Point mutations in a nanobody designed against a SnoaL-like protein

The target was a SnoaL-like domain-containing protein from Betaproteobacteria.

Target sequence: MNLMVTIPQHGKAGELHDMRTFLADVDQFFVIEAWRVQVEECLGEGALSIEKRSGADATMSDREFRAAYEGIYQTIDGSFVGMQGGVQKCSLLAVDSTCWEISGSVEFERHMVSRYGSWPTTR

Starting nanobody sequence, numbered sequentially rather than by an antibody scheme: QVQLQESGGGLVQAGGSLRLSCAASGNGSRIYGMGWYRQAPGKEREFVAAILDNGSTHYADSVKGRFTISRDNAKNTVYLQMNSLKPEDTAVYYCASSSRGYWGQGTQVTVSS

The two are predicted to dock like this:
Amino acid sequence: MNLMVTIPQHGKAGELHDMRTFLADVDQFFVIEAWRVQVEECLGEGALSIEKRSGADATMSDREFRAAYEGIYQTIDGSFVGMQGGVQKCSLLAVDSTCWEISGSVEFERHMVSRYGSWPTTR
Amino acid sequence: QVQLQESGGGLVQAGGSLRLSCAASGNGSRIYGMGWYRQAPGKEREFVAAILDNGSTHYADSVKGRFTISRDNAKNTVYLQMNSLKPEDTAVYYCASSSRGYWGQGTQVTVSS
């Protein structure tokens, strides 16, 4: 049974957590060579290009992805699958600008919850 | 769905100022980040500025220090204060909410001489 964790997009101090934030976390656990990217809505300098590119063939190298996403400030809805050797290593899904659904290794998932908290927060 | 209406464009001399407004209406129960883009004749639409739902702001290099984006959540309105305008700022300005690619008709800004 694969564990998926859900974390908030917004931190307690109002921080906005997006792929720009998470790439350092991904680097601690995986060597990603390519990303499959499907972005329906985002905001930023390259937003129109990224949304257009997310059609039929959304795969880009890790270097291309990092360069493109440096100018993206907020992902509203989008899916990011990290690949190494053609194998999926992690998946990050932005949901309606509220939370991220994240999967990968158990260690990665625990790290993400520990660092960013769970969504929804426990009452 | 969110509907967006841009206003505040016009003709202004170089060095002048304008304030653009983007009023959001319709399905306004959730406001995401909002941004401004512009398109000059014969060019592709380009990013100008964004204000995120947490209030942080981002600007294209060509407008940093001259343009300021702000938001009034009570009015569901985003503003673009444009100072020290240059002829190269001439374009149709569009606002975009983060919802589903809706674009208004835009508002024309023309900076003369």

All structures and effects on binding were computed, and none was measured.

Next to the starting design, which served as the first parent, the CDR3 variant S98T was predicted to bind the target worse. Binder S98 had only grazed target E41 and I76. Threonine adds a methyl group close to the backbone, but the variant could not be placed reliably on the target, so its contacts offered no explanation.

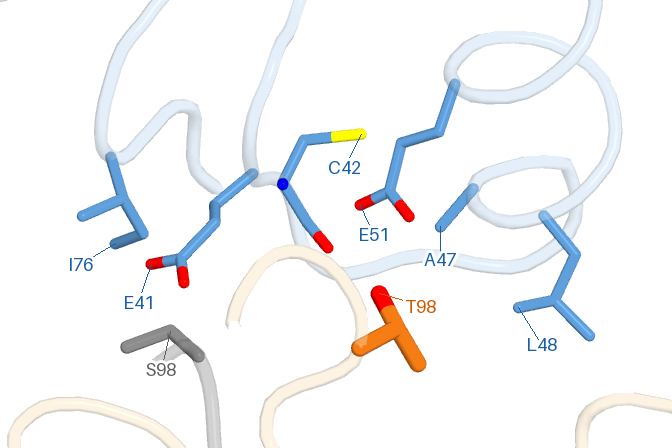
S98T superimposed on the parent's pose near target E41, C42 and I76, with the old side chain gray, the new one orange and target residues blue. Throughout, dashed lines are the polar contacts of just the one model drawn; the text follows the consensus of the predictions, so the two can differ.

With G33S in CDR1 and D53N in CDR2, predicted affinity went down. Binder G33 had lightly touched target L43 and Q74, while binder D53 had hydrogen-bonded to target H10 and Q74. The pair added a side chain at one site and removed a negative charge at the other. No dependable complex emerged, and the effects could not be separated.

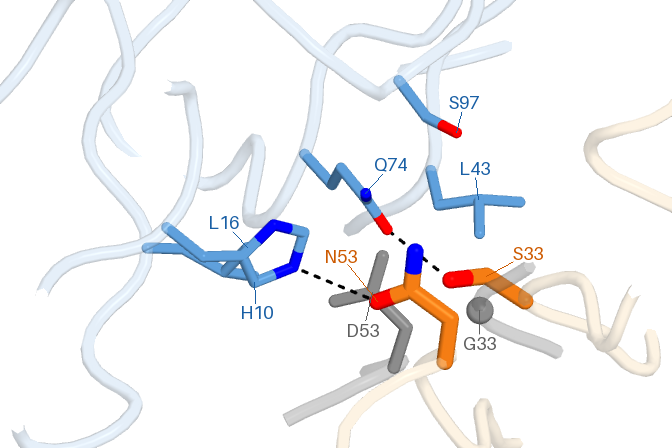
G33S and D53N among target H10, L16, L43 and Q74.

In the model, Y32S in CDR1 left the binder about as sticky toward the target as the parent. The tyrosine had rested against target I76, whereas serine hydrogen-bonded to target S97, and the backbone of binder G101 gained a hydrogen bond to target E41. The new polar contacts may have offset the lost packing. The parent was retained.

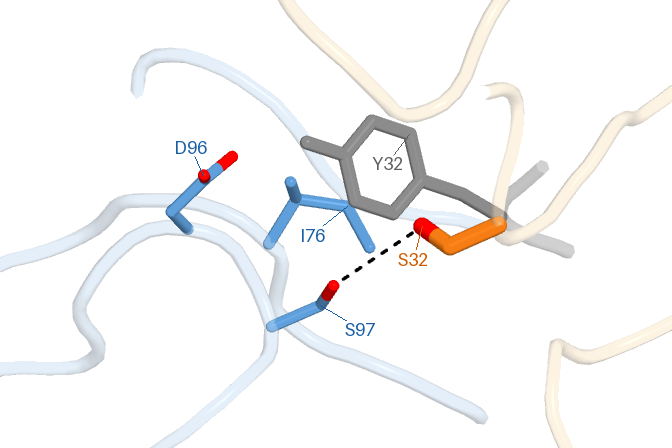
Y32S beside target I76, D96 and S97.

Against the target, the D53F variant was predicted to perform worse than the parent. A phenyl ring cannot supply the hydrogen bonds that the aspartate had made to target H10 and Q74. Their loss was a plausible cause, although the variant's binding mode remained uncertain.

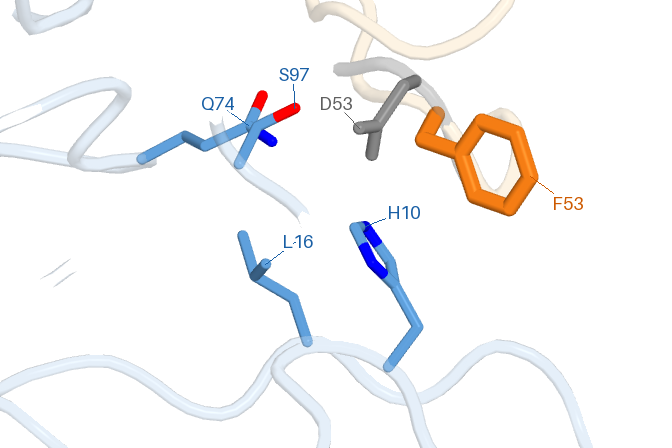
D53F with target H10, L16, Q74 and S97.

Relative to the parent, Y32W in CDR1 together with H58T in CDR2 weakened the modelled association. Binder Y32 had lain against target I76, and binder H58 against target Y73. Enlarging the first ring or removing the second could have disturbed that packing, but neither was tested alone and the new contacts could not be established.

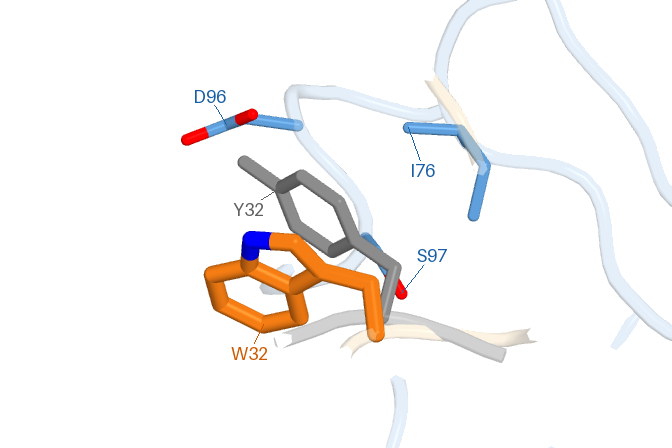
Y32W superimposed on the parent's pose, near target I76, D96 and S97.

Compared with the parent, the CDR2 variant L52Y was expected to bind less well. The leucine had made nonpolar contact with target L16 and Y73. Tyrosine is longer, more rigid and tipped with a hydroxyl, and may have fitted that space poorly, though no trustworthy pose was available to show a clash.

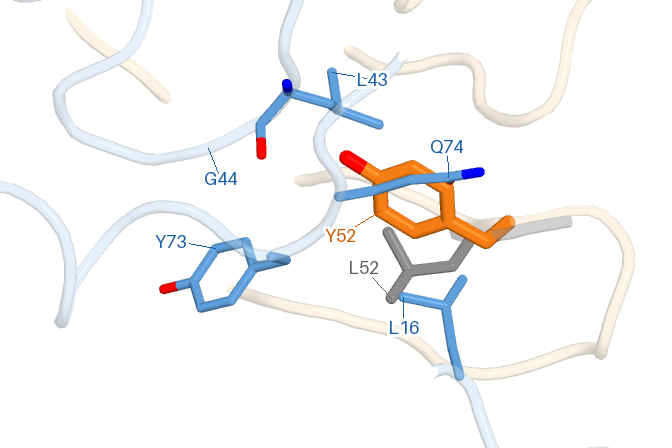
L52Y overlaid on the parent's pose among target L16, L43, Y73 and Q74.

Computed affinity fell when L52P and N54Q were combined in CDR2. In the parent, L52 had leaned on target L16 and Y73, and N54 had contacted target L16 while hydrogen-bonding to the backbone of target G14. Proline restricts the loop's backbone, and glutamine carries the amide one carbon farther out. With the variant's placement unresolved, this result alone did not show which mattered.

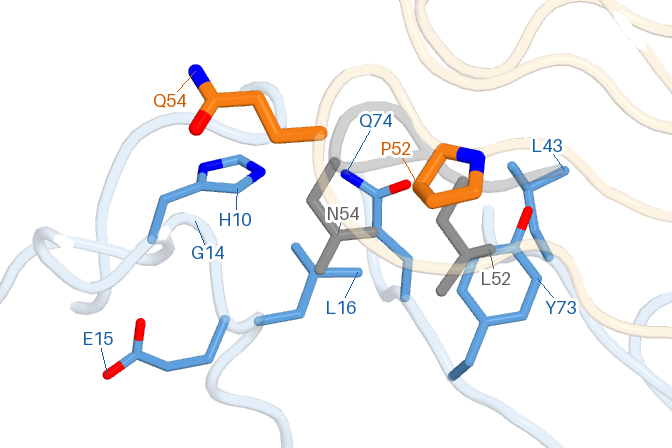
L52P and N54Q with target G14, L16, Y73 and Q74.

L52P alone rendered the binder stickier toward the target in the prediction, and this variant became the parent. Where leucine had met target L16 and Y73, proline sat against target Y73 and Q74. Hydrogen bonds appeared between the binder's D53 backbone and target Q74 and between binder R30 and target T98, although binder N54 lost its bond to target G14. Proline may have held CDR2 in a favorable shape. The comparison also implicated N54Q in the preceding decline.

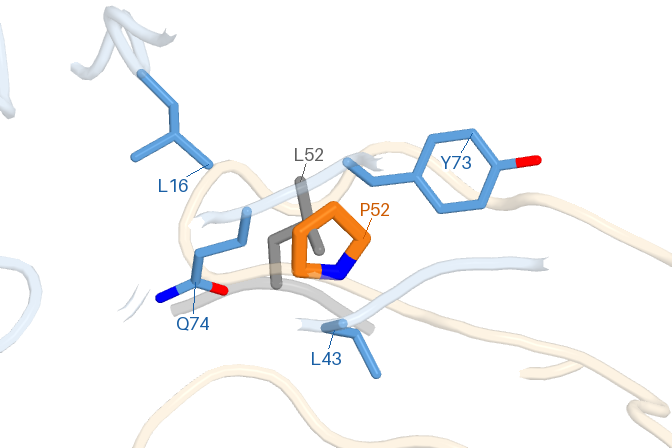
L52P among target L16, L43, Y73 and Q74.

The CDR3 variant S99A was predicted to outperform the new parent and was carried forward. The serine had made no persistent target contact, and alanine only brushed target E51, while binder N54 recovered its hydrogen bond to the target G14 backbone. Shedding a hydroxyl with no steady partner on the target may have helped, but the local contacts explained little of the gain.

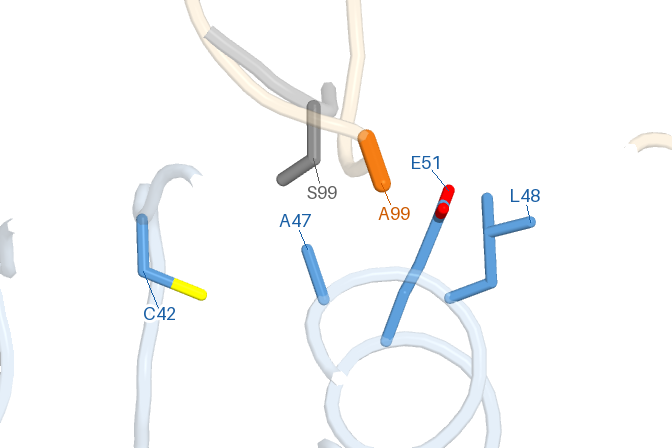
S99A near target C42, A47, L48 and E51.

Relative to the parent, now carrying L52P and S99A, N54Y greatly weakened the predicted association. The compact asparagine had both bonded to the backbone of target G14 and nestled against target L16. A bulky phenol probably could not reproduce that geometry, and the variant had no well-defined position on the target.

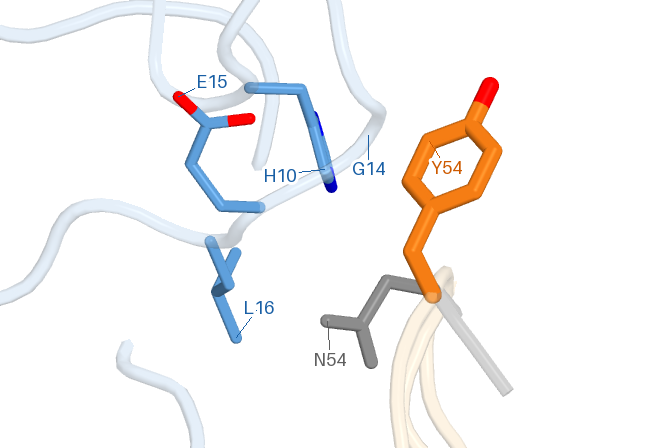
N54Y beside target H10, G14, E15 and L16.

Next to the parent, the single variant D53N was predicted to bind far worse. The aspartate had packed against target H10 and hydrogen-bonded to target H10 and Q74, with its backbone also bonding to the latter. Asparagine merely skimmed target S97, and binder R30 lost its salt bridge to target D96 and its hydrogen bonds to target D96 and S97. Because the side chains are nearly the same size, the result suggested that this site depended on the carboxylate's charge or its ability to accept hydrogen bonds.

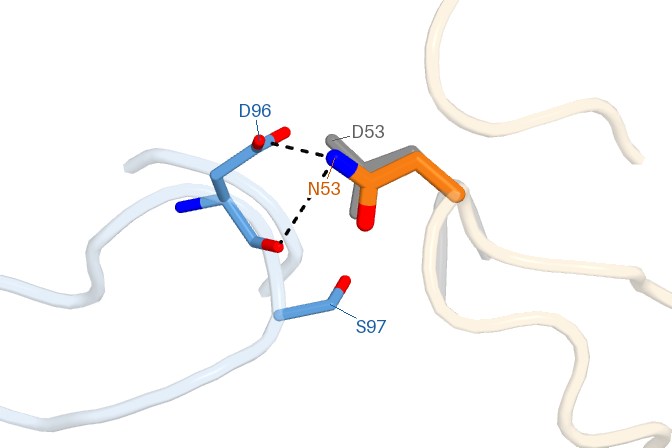
D53N near target D96 and S97, with the parent superimposed on the variant's pose.

Predicted affinity dropped with R100Y in CDR3. The arginine had lain along target E40 and formed a salt bridge with it, whereas tyrosine made only marginal contact with target E41. A flexible, positively charged side chain appeared to suit this acidic strand better than a neutral ring.

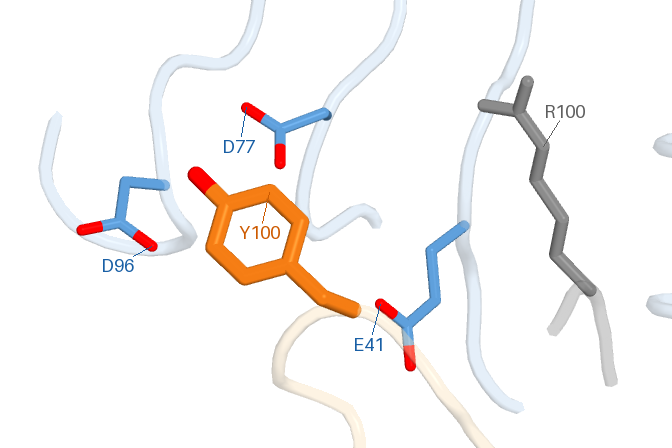
R100Y with target E41, D77 and D96, the parent overlaid on the variant's pose.

N54S made the modelled binder less sticky toward the target than the parent. Serine preserved the packing against target L16 but lost the hydrogen bond to the target G14 backbone, presumably for lack of reach. Taken with the glutamine and tyrosine variants, this suggested that asparagine placed a polar group at a particularly suitable distance.

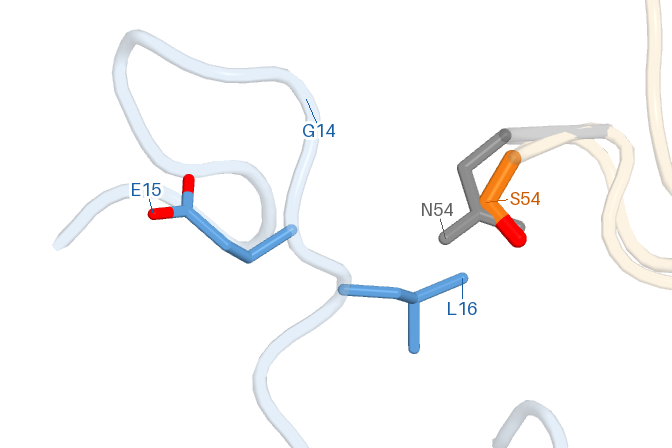
N54S next to target G14, E15 and L16.

Against the target, the CDR1 variant M34W fared worse than the parent in the calculation. Methionine and tryptophan alike scarcely reached target L43, and the differences lay elsewhere. Binder Y32 gained packing against target I76 and D96, but binder R30 lost its salt bridge to target D96 and its hydrogen bonds to target D96 and S97. The large indole may have shifted CDR1, trading polar contacts for less useful packing.

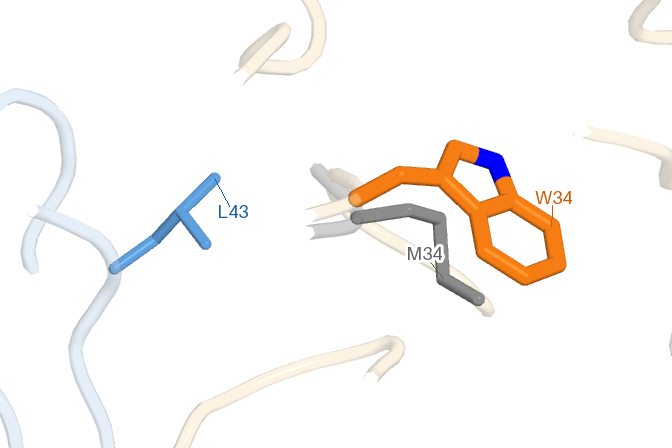
M34W beside target L43.

Relative to the parent, G33D combined with P52F sharply weakened the computed association. Binder G33 had lain just within reach of target L43 and Q74, and binder P52 had fitted against target L16, L43 and Q74. Adding a charge and a large ring over the same patch may have crowded it, but no credible pose was obtained and neither mutation could be singled out.

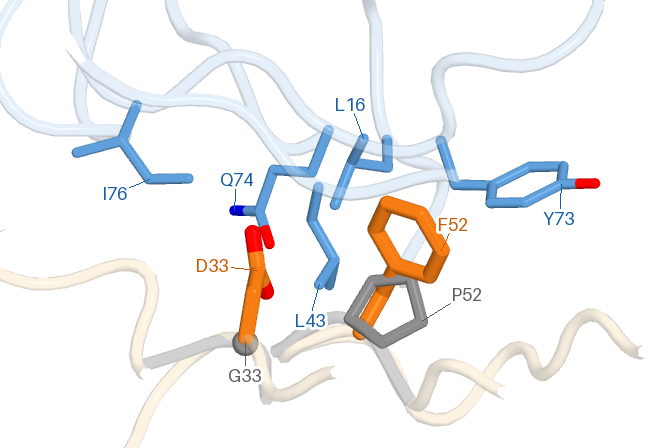
G33D and P52F superimposed on the parent's pose among target L16, L43, Y73 and Q74.

Compared with the parent, the variant carrying S97R and S98T in CDR3 was predicted to bind far better, and it became the next parent. Binder S97 had made only glancing contact with target E41, L43 and I76. Arginine packed against target E41 and I76, formed a salt bridge with that glutamate, and joined its backbone to that of target C42 by a hydrogen bond. Its long aliphatic stem and charged tip suited a site with neighboring nonpolar and acidic residues.

Binder S98 had rested on target E41, whereas T98 lightly touched target E40, E41, C42 and A47. Binder Y32 also gained packing against target I76 and D96, and binder P52 against target Y73. The contacts pointed toward arginine, as did the earlier decline with S98T alone, but that test had used a different parent, so the gain could be assigned only to the pair.

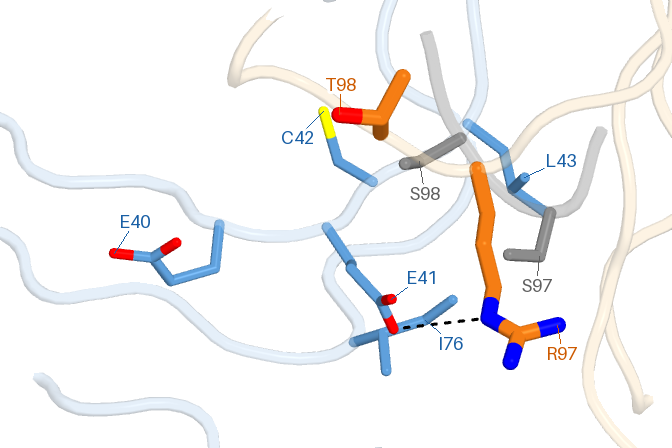
S97R and S98T with target E40, E41, C42, L43 and I76.

With R97A, predicted affinity went down from that of the new parent. Alanine kept the main-chain hydrogen bond to target C42 but gave up the salt bridge to target E41 and the packing against target E41 and I76. Since binder T98 remained in place, this variant isolated a contribution from the arginine side chain.

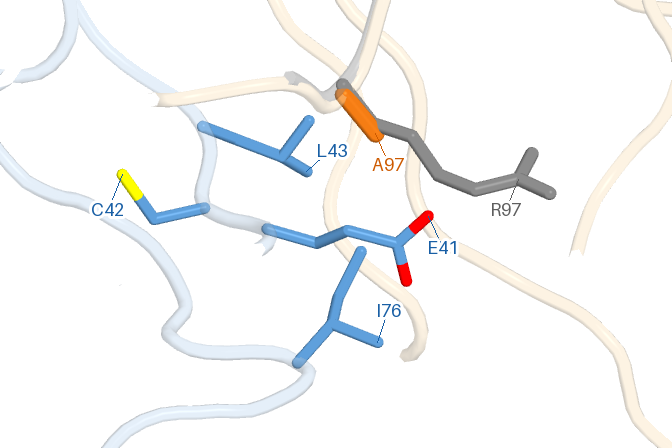
R97A near target E41, C42, L43 and I76.

Together, G33S and R97S rendered the binder far less sticky than the parent in the model. Binder S33 hydrogen-bonded to target Q74, which glycine had only grazed. Binder S97, however, retained just a faint contact with target E41, losing the arginine's salt bridge, packing and backbone bond. Binder Y32 also lost its packing against target I76 and D96 and its hydrogen bond to the latter. The new bond apparently did not compensate, although each mutation's share remained unknown.

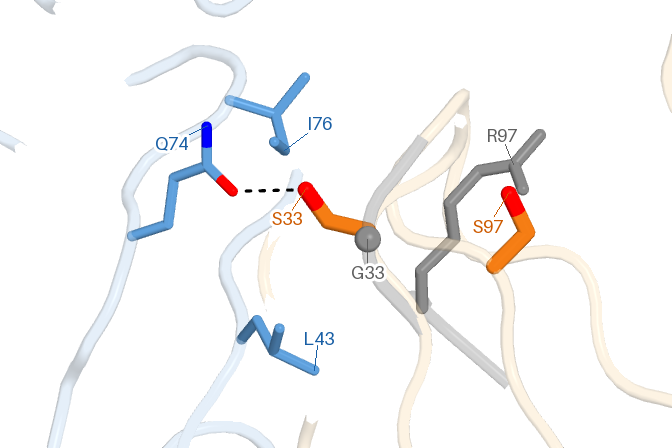
G33S and R97S near target L43, Q74 and I76, with the parent superimposed on the variant's pose.

The best design overall carried L52P, S97R, S98T and S99A. It was predicted to bind far better than the starting nanobody, and its interface was modelled with confidence.

Final sequence: QVQLQESGGGLVQAGGSLRLSCAASGNGSRIYGMGWYRQAPGKEREFVAAIPDNGSTHYADSVKGRFTISRDNAKNTVYLQMNSLKPEDTAVYYCARTARGYWGQGTQVTVSS

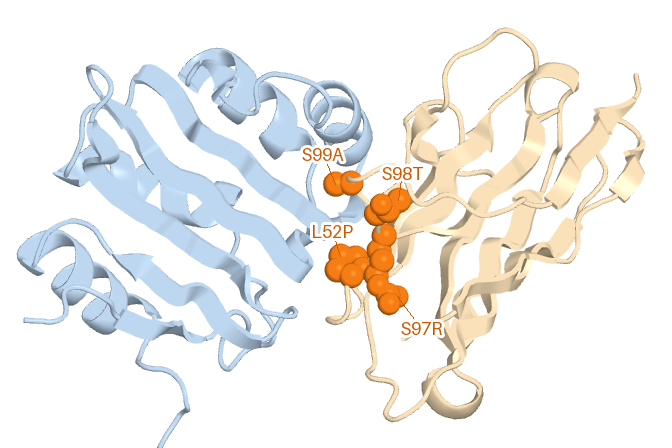
The final complex, with the target pale blue, the binder pale orange and side chains that differ from the start shown as orange spheres.

Overall, the predictions favored a CDR3 that met the target's acidic strand with long, positive side chains, pairing binder R97 with target E41 and binder R100 with target E40. Between them, the small, nonpolar binder A99 packed against target V39 and I50 in the final complex, and main-chain hydrogen bonds tied the loop to target E40 and C42. In CDR2, they favored a compact proline at position 52 against target L16, Y73 and Q74, a carboxylate at 53 for target H10 and Q74, and asparagine at 54 for the target G14 backbone.

The favored design also kept binder R30 and Y32 against target D96, although serine had been tolerated at position 32 in the starting design. Binder F47 and H58 covered target Y73, framework residues Y37, R45 and W103 gathered around target L48, and binder E44 formed a salt bridge with target K52; none of these was tested individually. The predictions disfavored removing the charge at binder position 53, 97 or 100, changing the length of binder N54, and introducing aromatic bulk at binder positions 34 and 52 to 54. Glycine remained the cautious choice at binder position 33, since every variant replacing it fared worse, though each also carried another mutation.